The target is an Acb2/Tad1 hairpin domain-containing protein, and the sequence used here may be just one domain of it.

Target sequence: MAHVYEGKPDARQLDTPAPTSRFRPRYRALTDEEKALHDTLKGKAEELEKLFEQVKDGRYKSLAFTSLEQSIMWIVKELTS

Its site is a helical surface, and the binder is an antibody Fv, with residues numbered sequentially along each chain and not by an antibody scheme.

Starting heavy and light chains: VH: EVQLQQSGAELVKPGASVKLSCTASGFTIRDYPMHWVKQRPEQGLEWIGRIDAESGDIKYDPKFQGKATITADTSSNSAYLQLSSLTSEDTAVYYCSRELLPNLPLYWGQGTLVTVSA VL: DIQMTQSPSSLSASLGGKVTITCKASQDIHNDLAWYQHKPGKGPRLLIHYTSKPYPGIPSRFSGSGSGRDYSFSISNLEPEDIATYYCLQYSSGSTFGGGTKLEIK

Folding the sequences together gives this model.
């Protein structure tokens, strides 16, 4: 799910038949602008993680990585919905 | 679909002013800053400035301060470039553009040729 | 203000060949570097953004790389439609175009 999740925003007349989820990774293709934004989000997140690594290890550093991962997860989910 | 429709070619005299227009469809200029770019064959592309119609923020390249005035009208979904005190150096094609990301132009108008001739 | 130095100003190459264009920024631009193709009578076309990410629909023979102040753009397997002028653009702080590179196919 986390790798390729796309929301349900299309105006489909039916959910996919057979015992499948109402929300499938393949229901909505990204627009060209959304693809470019997604690429940029991933690149900037990687740059930020590189900066995080320069900080000495500790509990707060671990929390920072977790928070960044969660933030990216939510914004990508919104982007792909 | 996103489209930028620019006003027609201008033939103007030195010392005059001209105002170019760029009308957007497929998006509102309130949501995306609009850019102006000058193109001369031997000088390439030159960024003139941008306007954020929502905040009112306007930025110019220093080379165009005093020469260019950028405005926007959200009710007509249009951005404008006014060029003053025209000289032969102002003969160029002028493009408007909508950005993809801050300061990164993506969609472009068809260009407006301005010819400054006595 | 960030200045962009693009080299070379012109290139001549054979069909099927490869060319490389460079841009150097006056300061670190943190990978906020794009490449455009410009043909007469049309607005510029975005090819590469964020240093190396092709805009959707751009053929894979267009590529970009670099970091910090130093960036490169390459076209492999040159085709006649690649005759154009190419520009880098930094968008880290304002927008600044490089001087452009005119590409001819001999």

The site runs from target Asp32 to Glu47, mixing charged side chains with small or nonpolar ones such as Ala36, Leu37, Thr40 and Gly43. Every structure and outcome here is a computed prediction, with no measured affinity behind it. Each mutant is made from, and compared with, the best design so far, called the working design.

Would you expect leucine in place of heavy-chain Arg98 to help the binder engage the target? No, it should hinder engagement severely. In the starting design, this CDR-H3 arginine forms a salt bridge with target Glu33. Leucine is shorter and uncharged, and the mutant cannot be placed on the target with confidence. The charge pair is probably an important anchor, and Arg98 stays.

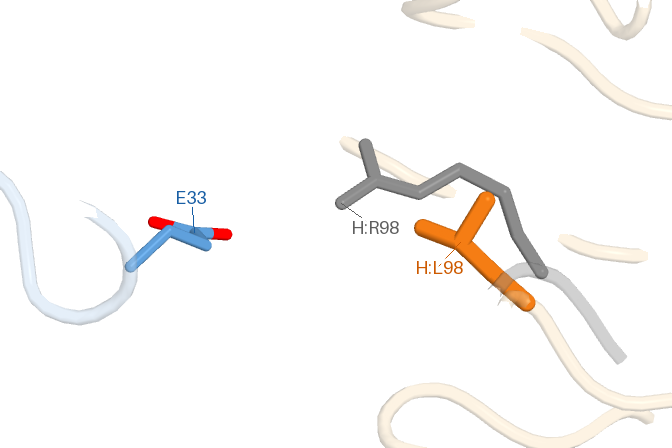
Leucine in place of heavy-chain Arg98 near target Glu33, with the old side chain in gray, the new one in orange and the target's residues in blue. Here and below, any dashes link polar atoms that lie close in one sampled model; only those that persist from model to model count as bonds in the text.

What would you predict for glutamine in place of light-chain Pro56? Probably weaker engagement. The proline, in CDR-L2, rests against target Asp32 and Lys35, whereas the mutant has no reliable binding position. Proline offers a compact ring and restrains the backbone, and a flexible glutamine may lose both advantages. The swap is dropped.

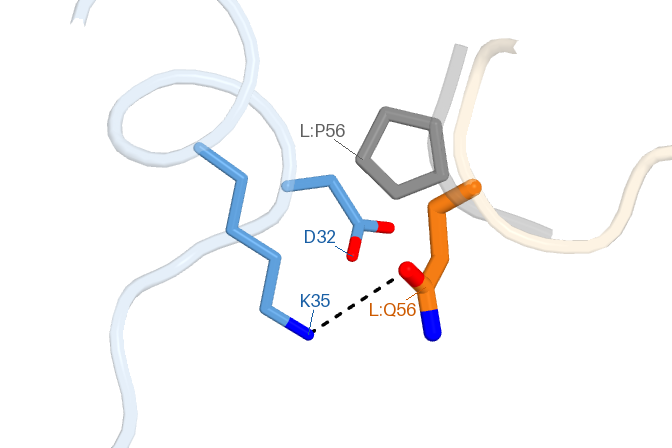
Glutamine in place of light-chain Pro56, with target Asp32 and Lys35.

Does threonine in place of heavy-chain Leu100 reduce affinity for the target? No, predicted affinity increases. The leucine, in CDR-H3, lies against target Glu33 and Ala36. Threonine gives up Ala36 but stays against Glu33 and hydrogen-bonds to it, while neighboring heavy-chain Leu101 gains contact with target Leu37. A small hydroxyl-bearing side chain plausibly suits a carboxylate better than a purely nonpolar one does. Thr100 enters the working design.

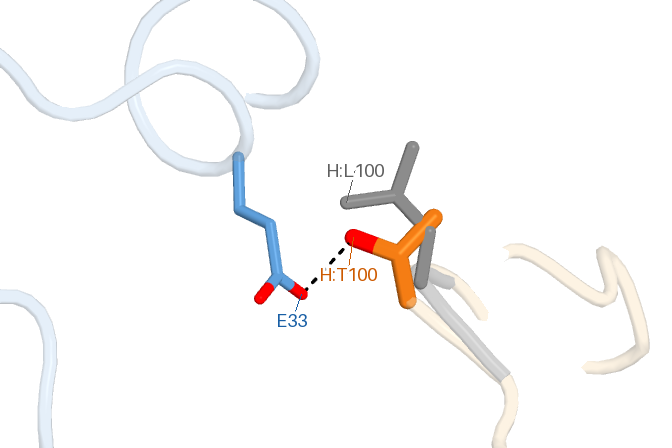
Threonine in place of heavy-chain Leu100 beside target Glu33, with the old binder laid onto the new pose.

Should isoleucine in place of heavy-chain Tyr107 help engagement? No, it is expected to hinder it. In the working design, this CDR-H3 tyrosine leans on target Glu33, but isoleucine makes no lasting contact with the target. The shorter, branched side chain seems unable to cover the glutamate as a flat ring does, so Tyr107 is kept.

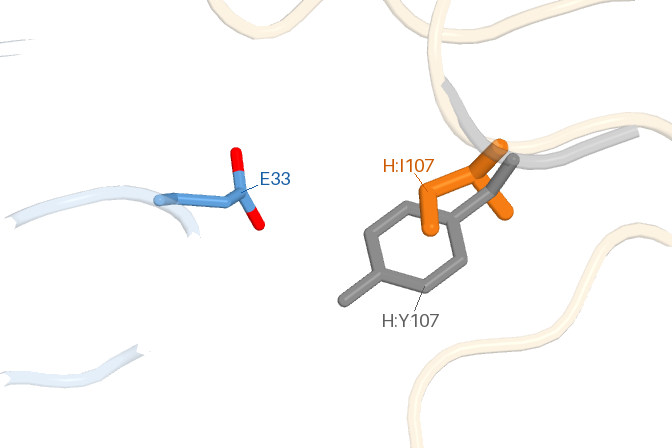
Isoleucine in place of heavy-chain Tyr107, with target Glu33.

How would arginine in place of light-chain Lys53 affect engagement? It probably weakens it. The lysine, in CDR-L2, lies against target Asp39. Arginine instead hydrogen-bonds to the backbone of Asp39 and forms a salt bridge with target Glu46, and light-chain Tyr55 gains a hydrogen bond to the backbone of target Glu33. These contacts look attractive and do not explain the loss, a reminder that added polar bonds need not improve a design. Lys53 remains.

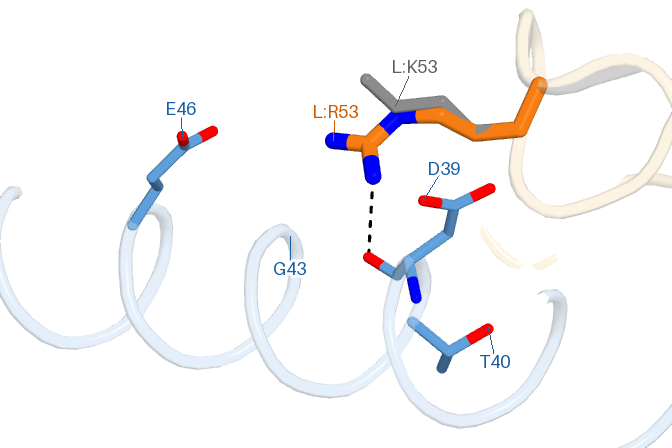
Arginine in place of light-chain Lys53 near target Asp39, Thr40, Gly43 and Glu46, with the old binder laid onto the new pose.

Do asparagine in place of heavy-chain Arg98 and tyrosine in place of heavy-chain Leu106 together reduce affinity? Yes, predicted affinity falls sharply. Both original CDR-H3 residues meet target Glu33, the arginine through its salt bridge and the leucine by packing, and the mutant finds no dependable pose. Losing the positive charge would fit the result with leucine at 98, but the bulkier tyrosine may also contribute. Neither swap is kept.

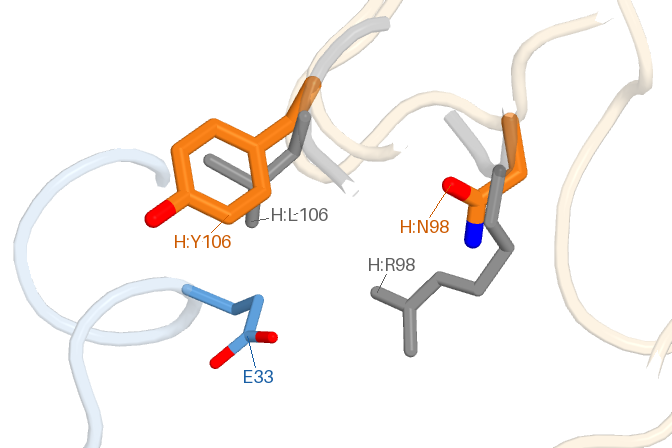
Tyrosine in place of heavy-chain Leu106 and asparagine in place of heavy-chain Arg98, with target Glu33.

Would you expect glutamine in place of heavy-chain Leu101 to help? Yes, it should. The leucine touches target Leu37 and Thr40. Glutamine preserves that packing and adds hydrogen bonds to Thr40 and to the backbone of target Ala36, while light-chain Tyr55 picks up a hydrogen bond to the backbone of target Glu33. The likely advantage is a side chain long enough to fill the space, with an amide tip that satisfies nearby polar groups. Gln101 joins Thr100 in the working design.

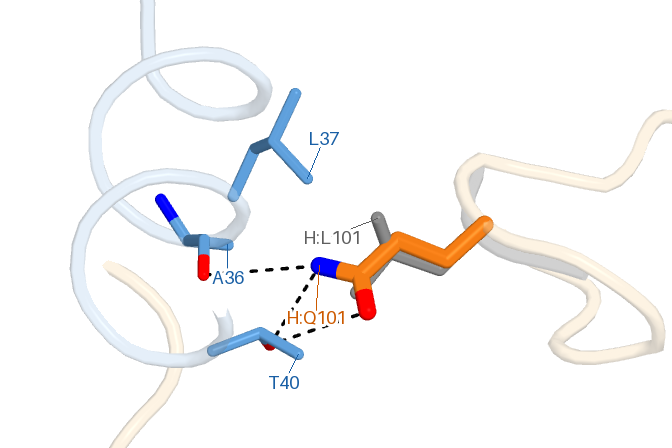
Glutamine in place of heavy-chain Leu101, with target Ala36, Leu37 and Thr40.

What follows from isoleucine in place of light-chain Pro56? Probably much weaker engagement. Proline's fit against target Asp32 and Lys35 gives way to an uncertain pose. Since polar glutamine and nonpolar isoleucine both fare worse here, the position seems to depend on proline's shape or rigidity more than on hydrophobicity. The proline stays.

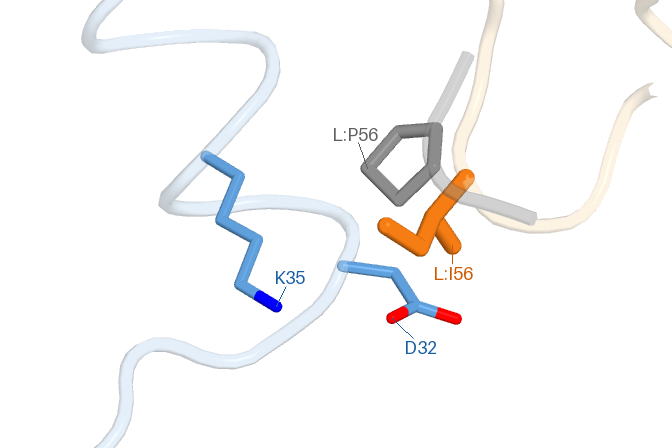
Isoleucine in place of light-chain Pro56, with target Asp32 and Lys35.

Does asparagine in place of light-chain His30 lower affinity? No, predicted affinity holds about steady. This CDR-L1 histidine only grazes target Lys44 and Glu47, and asparagine does the same. At the rim of the interface there seems little to gain or lose, and the working design is unchanged.

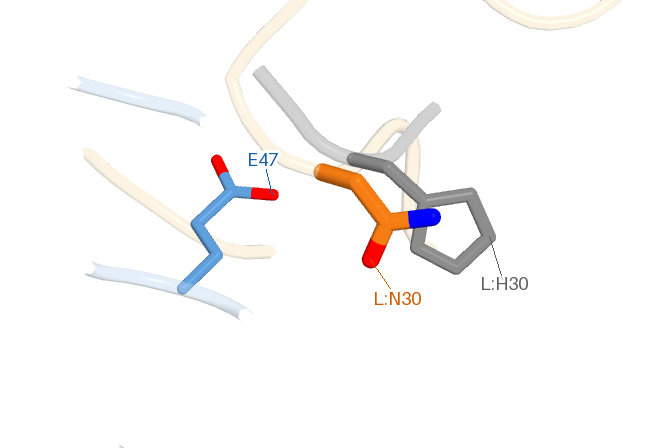
Asparagine in place of light-chain His30, with target Glu47.

Might serine in place of light-chain His30 help engagement? No, modelled engagement seems unaffected. Like histidine, the smaller serine makes only glancing contact with target Lys44 and Glu47. Its hydroxyl finds no firm partner on the target, which again suggests a peripheral position. The swap is not adopted.

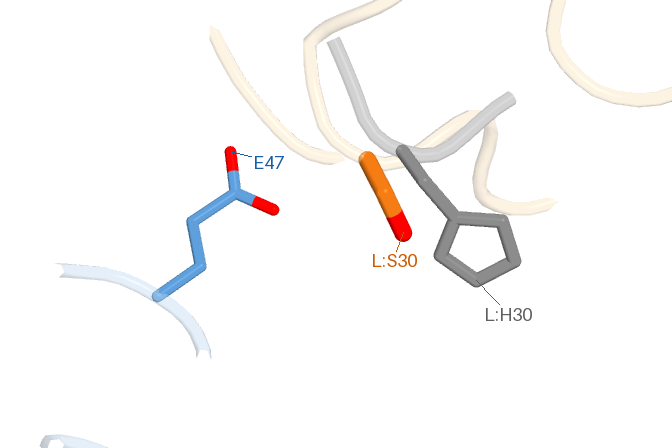
Serine in place of light-chain His30, with target Glu47.

What would you predict for phenylalanine in place of heavy-chain Tyr107? Probably little change in engagement. In the current working design, the tyrosine both rests against target Glu33 and hydrogen-bonds to it. Phenylalanine loses the bond but keeps the ring contact. Set beside the loss with isoleucine, this suggests that the ring matters more than the hydroxyl. With nothing gained, Tyr107 stays.

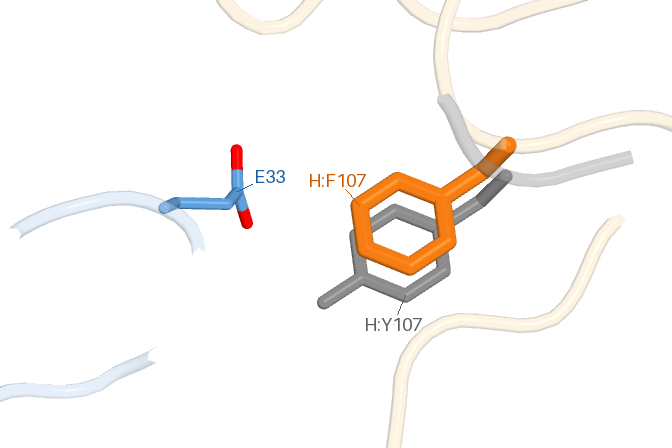
Phenylalanine in place of heavy-chain Tyr107, with target Glu33.

Does aspartate in place of light-chain Tyr50 reduce affinity? Yes, the predicted drop is large. This CDR-L2 tyrosine covers target Gly43 and Lys44, and hydrogen-bonds to the Gly43 backbone and to target Glu47. With aspartate, no convincing pose emerges. Glycine leaves an open patch on a helix that a broad ring can cover, whereas aspartate is probably too small and brings negative charge near Glu47. The mutant is set aside.

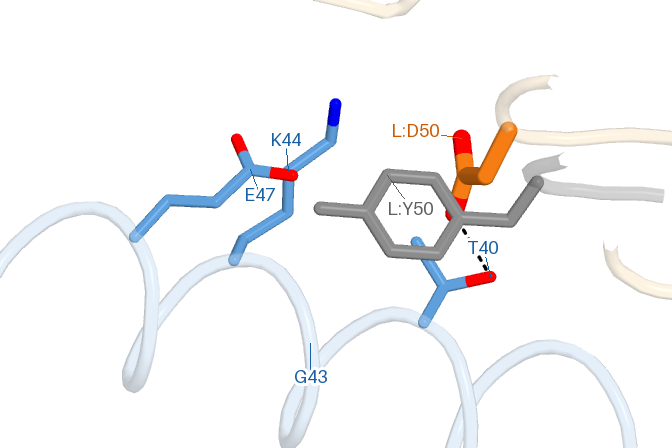
Aspartate in place of light-chain Tyr50, with target Thr40, Gly43, Lys44 and Glu47.

Would histidine in place of heavy-chain Thr100, together with tryptophan in place of light-chain Pro56, help the binder? No, the pair should hinder engagement greatly. The threonine hydrogen-bonds to target Glu33 and the proline sits against target Asp32 and Lys35, but the mutant's position on the target is unresolved. Both new side chains are larger and may crowd this end of the site. The earlier proline swaps cast suspicion on tryptophan, though the effects cannot be separated, and neither swap is carried forward.

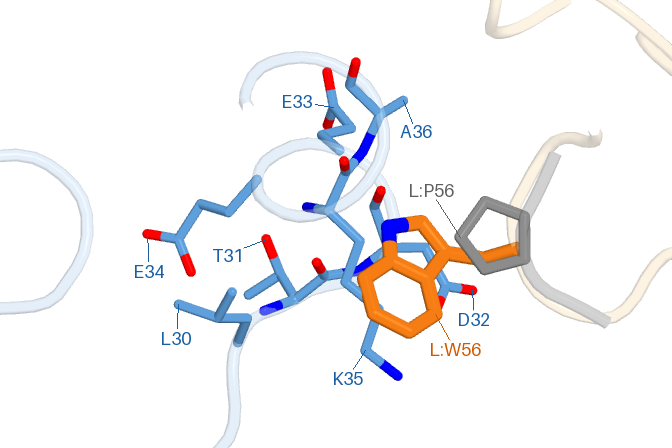
Tryptophan in place of light-chain Pro56 near target Leu30 through Ala36, with the mutant laid onto the earlier design's pose.

What is the likely consequence of alanine in place of heavy-chain Gln101 along with tryptophan in place of light-chain Tyr55? Probably far weaker engagement. Alanine has no stable contact with the target, giving up glutamine's packing and hydrogen bonds around target Ala36, Leu37 and Thr40. In CDR-L2, tryptophan keeps tyrosine's contacts with target Asp32 and Ala36, but touches Glu33 without the hydrogen bond to its backbone. The pose also shifts. This mutant alone cannot show which swap is responsible, and both are dropped.

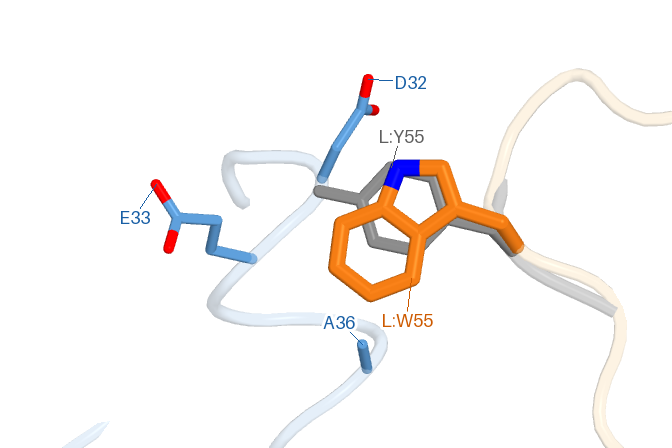
Tryptophan in place of light-chain Tyr55, with target Asp32, Glu33 and Ala36.

Do glycine in place of light-chain His30 and phenylalanine in place of light-chain Tyr50 reduce affinity? No, affinity is predicted to rise. Glycine gives up histidine's faint contact with target Lys44 and Glu47. Phenylalanine loses tyrosine's hydrogen bonds but lies across a wider patch, comprising target Thr40, Gly43, Lys44 and Glu47. The ring may settle better without its hydroxyl, or glycine may let its loop adjust, but neither swap is tested alone. Both enter the working design.

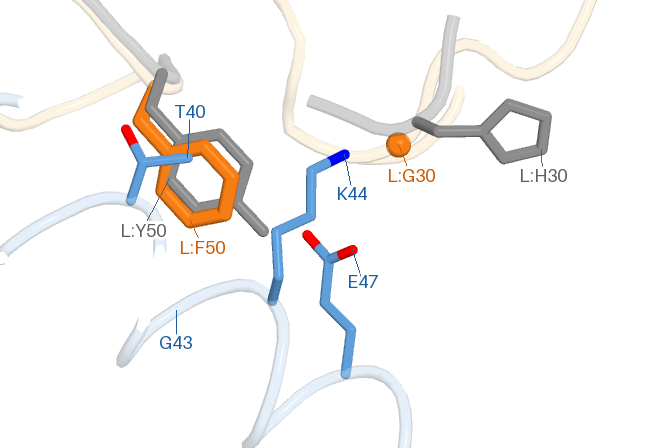
Phenylalanine in place of light-chain Tyr50 and glycine in place of light-chain His30, with target Thr40, Gly43, Lys44 and Glu47.

Would you expect tryptophan in place of light-chain Tyr55, on its own, to help? No, predicted engagement is about the same. Tyrosine here rests against target Asp32 and Ala36, and tryptophan does likewise while also reaching Glu33. Either ring seems to fit, so Tyr55 stays. This points to alanine at heavy-chain 101 as the likelier cause of the earlier paired loss, although the working design has changed in between.

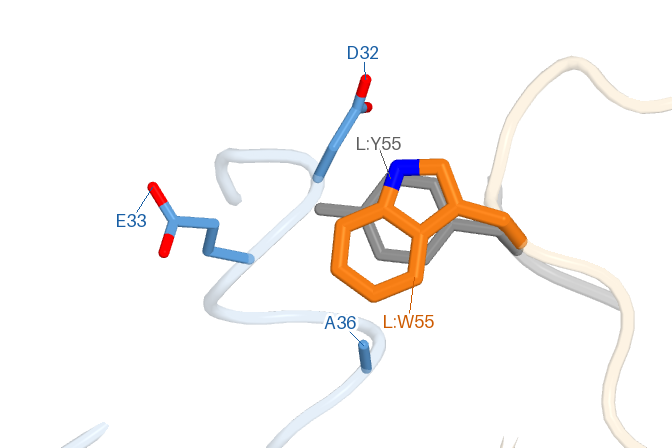
Tryptophan in place of light-chain Tyr55, with target Asp32, Glu33 and Ala36.

The best design overall carries heavy-chain Thr100 and Gln101 with light-chain Gly30 and Phe50. It is predicted to engage the target far better than the starting design, though its modelled interface is only moderately confident.

Final heavy and light chains: VH: EVQLQQSGAELVKPGASVKLSCTASGFTIRDYPMHWVKQRPEQGLEWIGRIDAESGDIKYDPKFQGKATITADTSSNSAYLQLSSLTSEDTAVYYCSRETQPNLPLYWGQGTLVTVSA VL: DIQMTQSPSSLSASLGGKVTITCKASQDIGNDLAWYQHKPGKGPRLLIHFTSKPYPGIPSRFSGSGSGRDYSFSISNLEPEDIATYYCLQYSSGSTFGGGTKLEIK

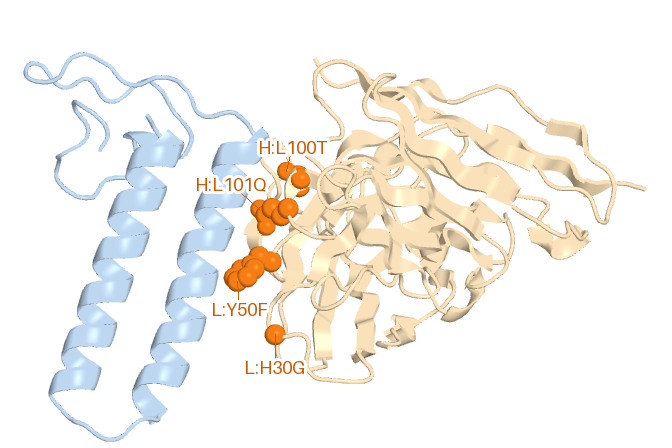
The whole final complex, with the target in pale blue, the binder in pale orange and the side chains that differ from the start as orange spheres.

What does this target want from a binder? Around its Glu33, the predictions favor the positive charge of arginine at heavy-chain 98, a small hydrogen-bonding threonine at 100 and an aromatic ring at 107. Beside target Ala36, Leu37 and Thr40, they favor glutamine at heavy-chain 101, which can both pack and hydrogen-bond.

On the light chain, they favor a ring at 50 over target Gly43 and Lys44, with phenylalanine paired with Gly30 faring best. They also favor proline at 56 and lysine over arginine at 53, while 55 accepts tyrosine or tryptophan and 30 is tolerant. Light-chain Asn31, Asp32 and His49 meet target Glu47, Lys44 and Ala36 respectively, but remain untested. The predictions argue against removing the charge at heavy-chain 98, trading the ring at 107 for a branched side chain, cutting 101 down to alanine, replacing the light-chain proline at 56, or putting a small acidic residue at light-chain 50.